A tyrosine on a strand of the target, a metal-sulfur cluster assembly factor from Bacteroidota, marked the site where a nanobody was modelled to bind, with helices and loops completing the surface. Every structure here was computed, and every statement about binding was inferred from those models rather than measured.

Target sequence: METKAPDTLERVLETLKYIIDPEIGINIVDLGLVYKVTAEEERIYIELTLTTKGCPMSGTITTATQQILKRMFPTHGIEVELVWWPMWSPELITDEGRRQLDKM

Starting nanobody: QVQLQESGGGTVQPGGSLKLSCSAAPETFSRLFAVGWFRQAPGQEREFVAGIILTLRTTYYADSVKGRFTISRDNAMNAVYLQMNSVKAEDTAVYYCAAQTEYRRPNSPENFAYWGQGTQVTVSS

This is the structural model for those sequences.
């Protein structure tokens, strides 16, 4: 019955929740680090940011993101881009992300 | 083609409650990924109020409304609601619902491709 494109975007965002920011210990979706997800028939494009420019873990997060998406979406080309504008701010943290931070 | 319809606007006393609705035809609603509410007071830019990723039910709130407003969806009604509680004079504005069929961070109106016509909310004593 149901359609296709929203399911792919949902699956991508669910998958991205497995990527943990190592400085904060919360997944990158709930930290508001995912700026854009485009899901096309054979391509998935992700724009990510980080809480601090020049973070030494930037390569680790980017690589982990690319690797998990390649595994979960083997028929798609995966492109992950780090972007720095607009700057990340705590306002981008989801309600769930804030709940997790409060428990820390 | 995505067409959104807001309803539920009106006049409410300070401290009162109002519920806004944003709906679309069933086929249109099934293609939406996220819905947000924005508001615009005279002489001001359109500002983010709340957002929801429909299938994930992830929610976002502007600091100015947190704890007072709740965004939700009704699976059966093809609608997204904004429950406004404990309203204040500064909540007076035209409220717009907006939608995405792709994901972009929700706090900027530039990231939403589809908009309703707006519904007026007036908080007056």

Residues are numbered sequentially along each chain, not by an antibody convention. Each candidate carried one mutation and was compared with its parent, the best design up to that point.

## Candidate 1: T59Q

The binder's T59, in CDR2, shared a backbone hydrogen bond with target D95. Compared with the parent, T59Q produced looser predicted binding and was dropped. Q59 only grazed D95, and binder T58 lost contact with target T94, suggesting that the longer, unbranched side chain had shifted this stretch of backbone.

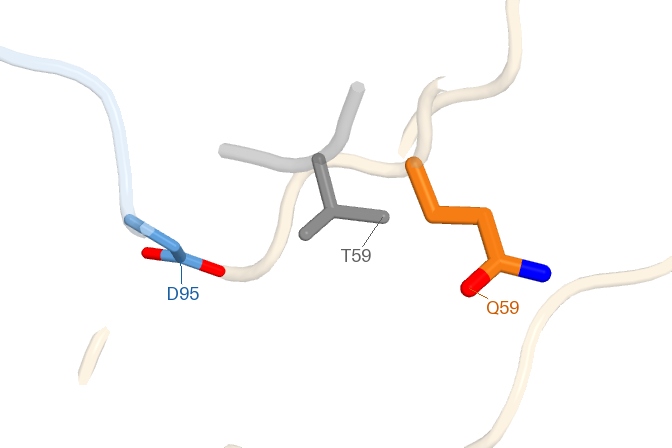
T59Q beside target D95, with the old side chain in gray, the new one in orange and the target in blue. In every panel, a dashed line is a polar contact in that particular model; the discussion ignores those that don't recur across predictions.

## Candidate 2: R31S

In CDR1, the binder's R31 made only glancing contact with target P6. The R31S variant was predicted to bind more tightly and became the parent. S31 merely brushed target T3 and P6, so the contacts did not explain the gain. Shedding a long, flexible side chain that contributed little may have helped.

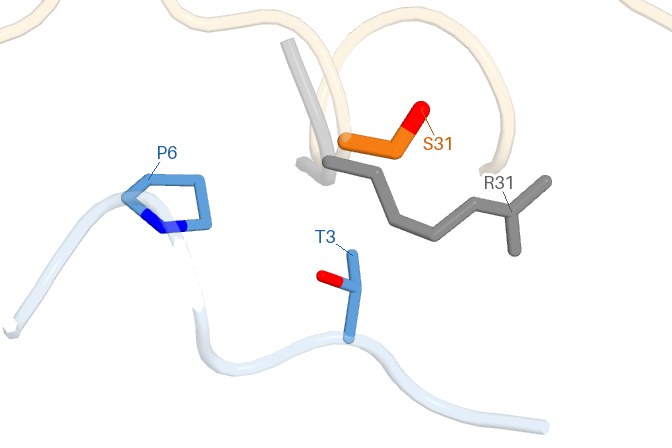
R31S with target T3 and P6.

## Candidate 3: P106W

P106, in the binder's CDR3, rested against target L92. P106W was flagged in the predictions as probably far looser than the parent and was discarded. Tryptophan still reached L92, but binder N107 no longer did, and the hydrogen bond from binder T59 to target D95 disappeared. Trading a rigid proline for a bulky ring probably disturbed how the binder sat.

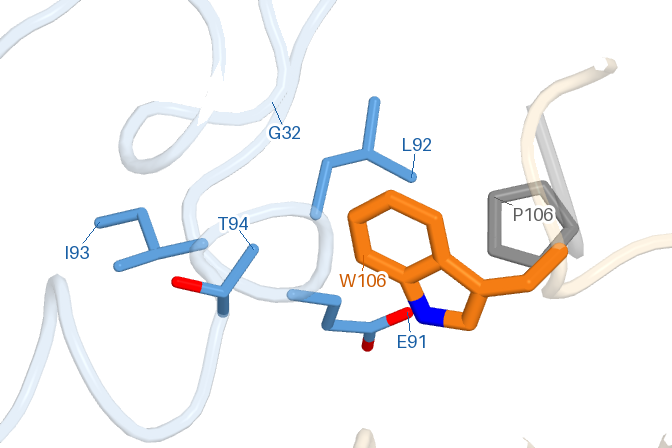
P106W with target G32, E91, L92, I93 and T94.

## Candidate 4: I53M

The binder's I53, in CDR2, scarcely reached target L13. With I53M applied, predicted binding was greatly reduced, so isoleucine stayed. Methionine packed against L13, and binder K66 gained a salt bridge to target D95. However, the backbone bond to D95 was lost, as were CDR3 contacts with target P86 and L92. The new contacts apparently came at the expense of the wider fit.

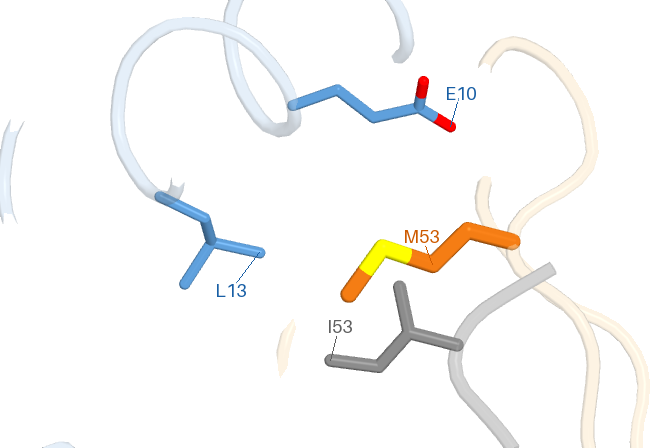
I53M near target E10 and L13.

## Candidate 5: L56V

L56, in the binder's CDR2, lay across E10, L13 and E14 of a target helix. When L56V was made, predicted binding fell sharply, and the parent was kept. No reliable binding arrangement emerged, leaving no contacts to interpret. Valine may have been too short to fit the helix as leucine did.

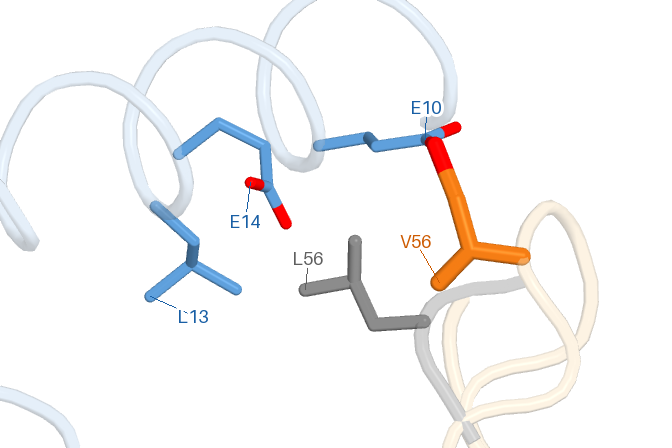
L56V with target E10, L13 and E14.

## Candidate 6: F33L

From CDR1, the binder's F33 pressed on target L9, E10 and L13. F33L produced tighter modelled binding than the parent and was carried forward with R31S. Leucine retained only the L9 contact, so added contact could not explain the gain. A smaller hydrophobic group may have been easier to accommodate beside the helix.

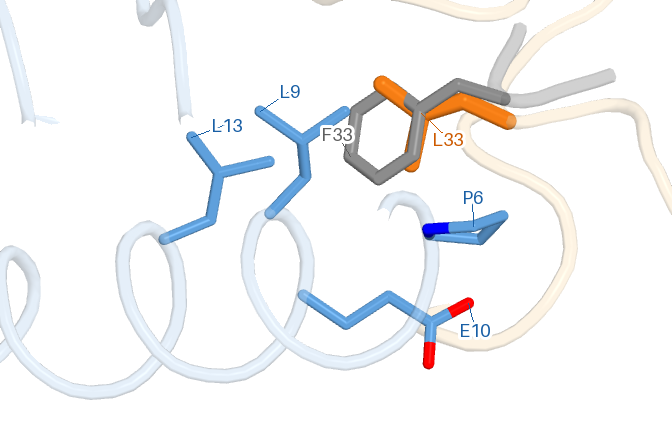
F33L with target P6, L9, E10 and L13.

## Candidate 7: S108R

The binder's S108, in CDR3, had no consistent contact with the target. The S108R variant was predicted to bind far less tightly than the parent and was rejected. Arginine skimmed target P86, while binder Y60 lost its contact with target L92. The mutation seemingly added bulk and charge without finding a partner for either.

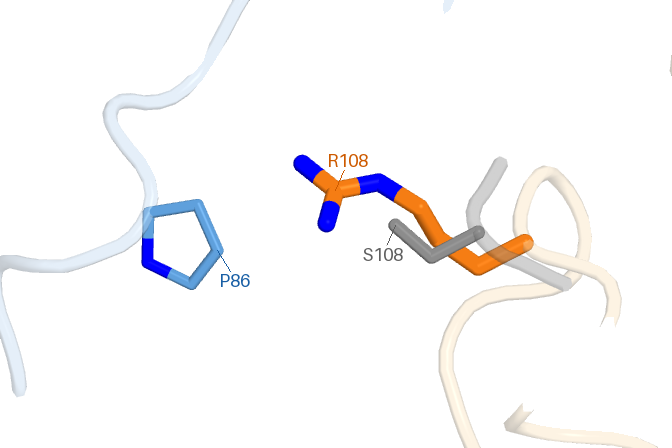
S108R near target P86.

## Candidate 8: Y103F

Y103, in the binder's CDR3, nestled among target L13, V34, Y35, K36 and V37, with a backbone hydrogen bond to V37. The prediction marked Y103F as probably tighter, and the mutation joined the parent. Phenylalanine preserved all these interactions. Because burying an unpaired hydroxyl costs energy, its removal plausibly suited this largely nonpolar patch.

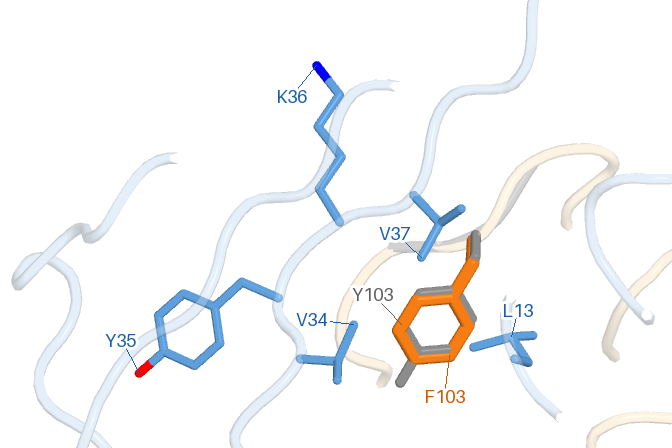
Y103F among target L13, V34, Y35, K36 and V37.

## Candidate 9: L33F

The binder's L33 touched target L9, and L33F restored the original residue in a parent now carrying F103. With this reversion applied, predicted binding was roughly maintained, and leucine remained. F33 reached target L9 and L13, and binder N107 gained a hydrogen bond to target E91, while binder T55 lost its packing against target E10. Leucine's earlier advantage may therefore have depended on the surrounding sequence.

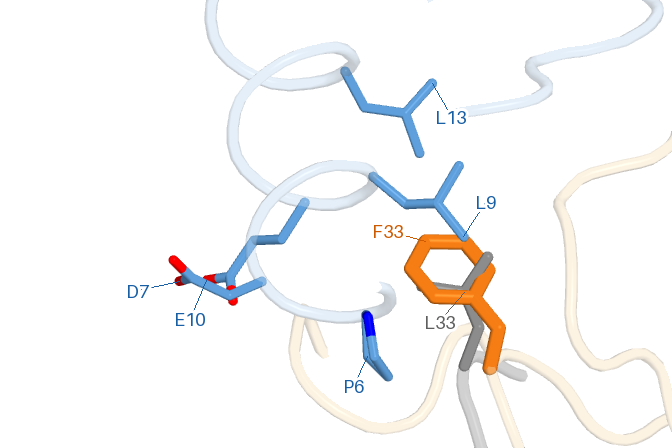
L33F with target P6, D7, L9, E10 and L13.

## Candidate 10: S108R

Binder S108, which lacked a steady target partner, was again changed to arginine, now alongside F103. Predicted binding dropped steeply, and the parent stood. R108 again only brushed target P86, but no contact was lost elsewhere. The earlier loss at binder Y60 was thus unlikely to be the whole explanation.

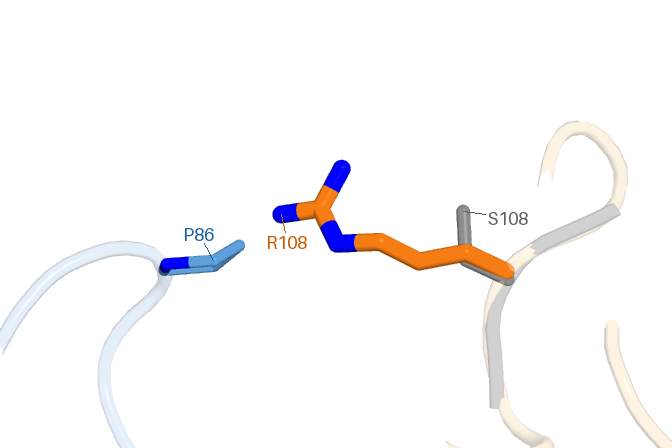
S108R in the F103 parent, beside target P86.

## Candidate 11: L54V

L54, in the binder's CDR2, made no persistent contact with the target. Relative to the parent, L54V produced looser computed binding and was not retained. Valine made no such contact either, so the interface offered no explanation. An indirect effect on loop shape was possible.

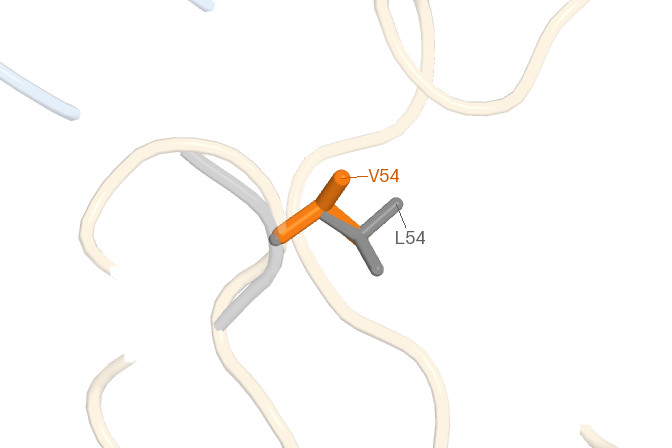
L54V, with no target residue near enough to be drawn.

## Candidate 12: L56P

In this parent, binder L56 leaned on target L13 and E14. The L56P variant was expected to bind much less tightly and was set aside. Proline touched target E10 and L13 but not E14, and binder T55 lost its hydrogen bond to E10. The short, constrained ring probably could not reproduce leucine's fit.

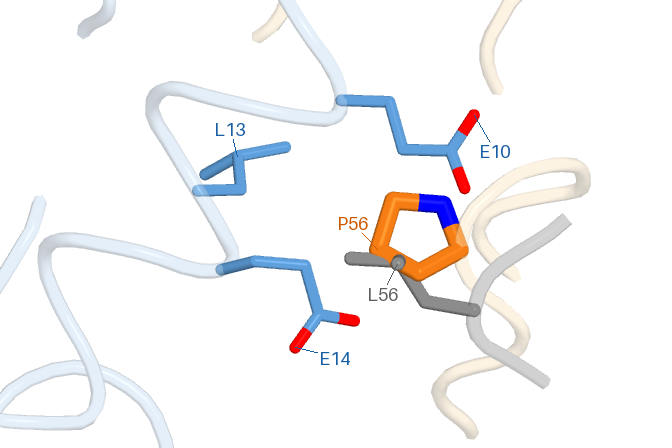
L56P with target E10, L13 and E14.

## Candidate 13: L33Y

L33Y placed a tyrosine where the binder's leucine met target L9. It was flagged as probably far looser in predicted binding, and the parent was unchanged. The complex could not be modelled with confidence. Since phenylalanine had been tolerated here, the added hydroxyl was a likelier cause than the ring.

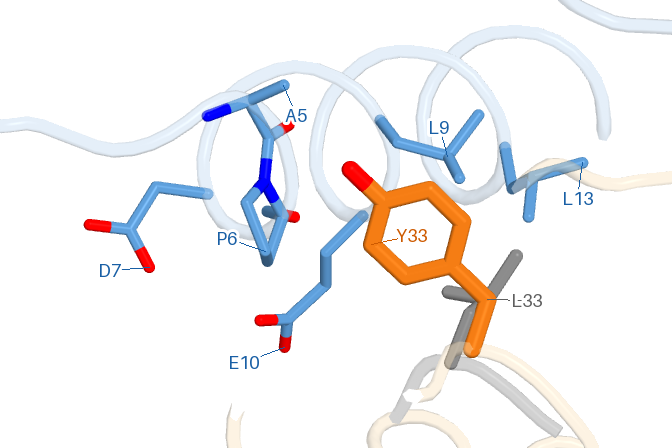
L33Y with nearby target residues, including L9, E10 and L13.

## Candidate 14: R105L

The binder's R105, in CDR3, lay against target Y35 and P86 and shared a backbone hydrogen bond with Y35. With R105L applied, modelled binding was much reduced, so arginine stayed. Leucine kept the bond and the packing at Y35 but exchanged P86 for target L92. Binder Y60 and K66 also lost their packing against target L92 and R98, respectively. Arginine's reach, and perhaps its charge beside an aromatic ring, seemed to matter.

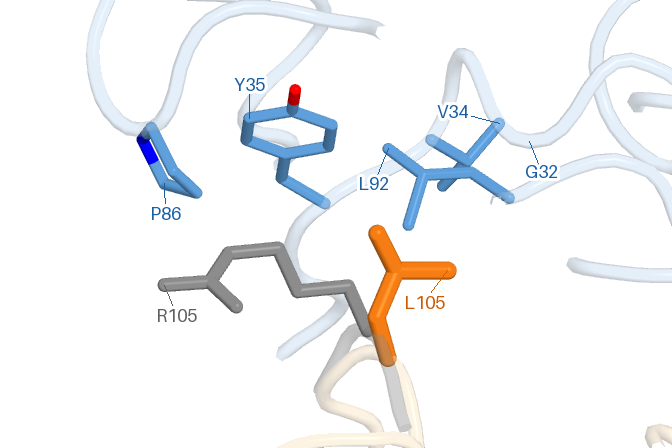
R105L with target G32, V34, Y35, P86 and L92.

## Candidate 15: L56Y

L56Y put an aromatic ring where the binder's leucine met target L13 and E14. Once it was made, predicted binding went far down, and the candidate was discarded. The model gave no dependable placement for the binder. Together with valine and proline, tyrosine suggested that this position needed leucine's particular size and shape.

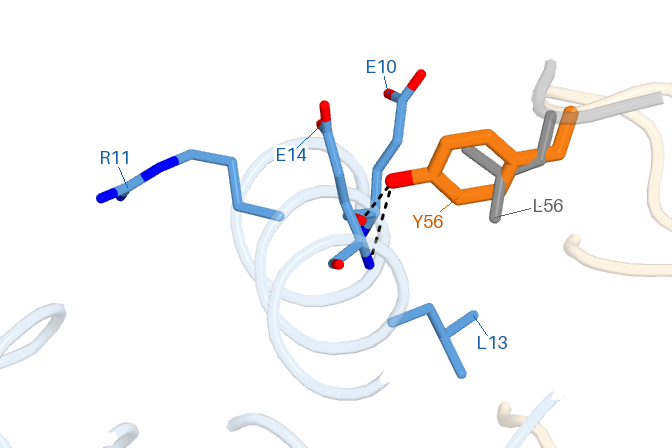
L56Y with target E10, R11, L13 and E14.

## Candidate 16: F103W

Binder F103 contacted target L13 and the stretch from V34 to V37. Against the parent, F103W produced far looser predicted binding and was rejected. Tryptophan kept the backbone bond to target V37 and added a hydrogen bond to the backbone of V34, but lost contact with Y35. The larger ring probably fitted too poorly for the new bond to compensate.

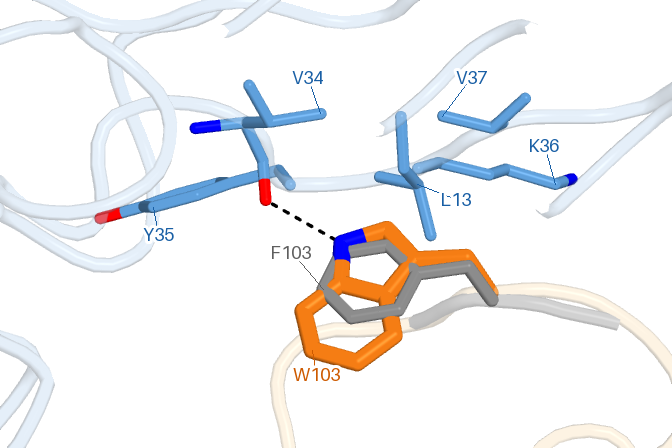
F103W among target L13, V34, Y35, K36 and V37.

## Candidate 17: Y60E

Y60, in the binder's CDR2, rested on target L92 and T94. The Y60E variant was predicted to bind far less tightly than the parent and was dropped. No trustworthy model of the complex resulted. Glutamate presumably gave up the ring's packing while bringing negative charge toward target E91 and D95.

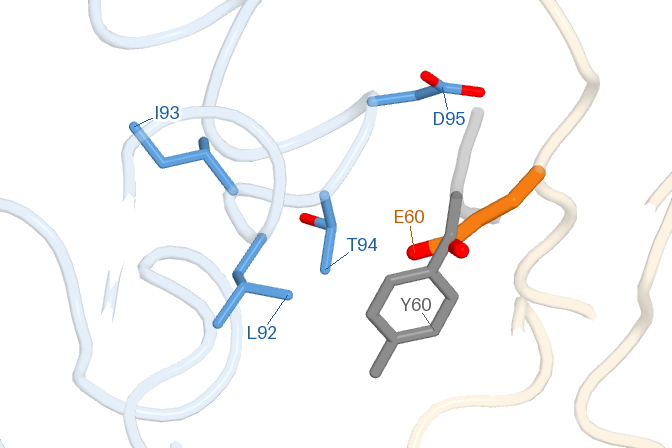
Y60E with target L92, I93, T94 and D95.

## The resulting design

The best design was R31S/F33L/Y103F, which had a confidently modelled interface and was predicted to bind far better than the starting nanobody.

Final sequence: QVQLQESGGGTVQPGGSLKLSCSAAPETFSSLLAVGWFRQAPGQEREFVAGIILTLRTTYYADSVKGRFTISRDNAMNAVYLQMNSVKAEDTAVYYCAAQTEFRRPNSPENFAYWGQGTQVTVSS

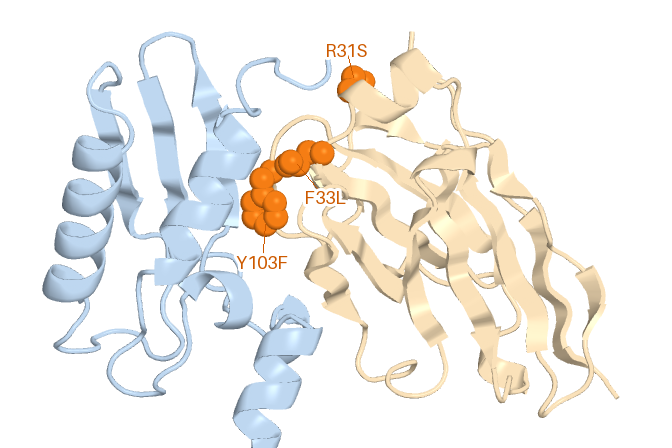
The final complex, with the target in pale blue, the binder in pale orange and the R31S/F33L/Y103F side chains as orange spheres.

Around target Y35, the predictions favored a CDR3 held by backbone hydrogen bonds from binder positions 103 and 105. Phenylalanine suited position 103 better than tyrosine or tryptophan, arginine suited 105 better than leucine, and proline suited 106 better than tryptophan. Against the target helix from L9 to E14, they favored leucine at binder position 56 and leucine or perhaps phenylalanine at 33, with binder T55 hydrogen-bonded to target E10. Along target L92 to D95, they favored keeping the binder's aromatic Y60 and the backbone bond of T59.

At the binder's margins, serine was preferred to arginine at 31 and 108, and I53 and L54 fared better than their replacements despite little or no target contact. The changes to avoid were extra bulk or a hydroxyl in the nonpolar contacts, an acidic residue at binder position 60, and new contacts gained at the cost of the existing fit.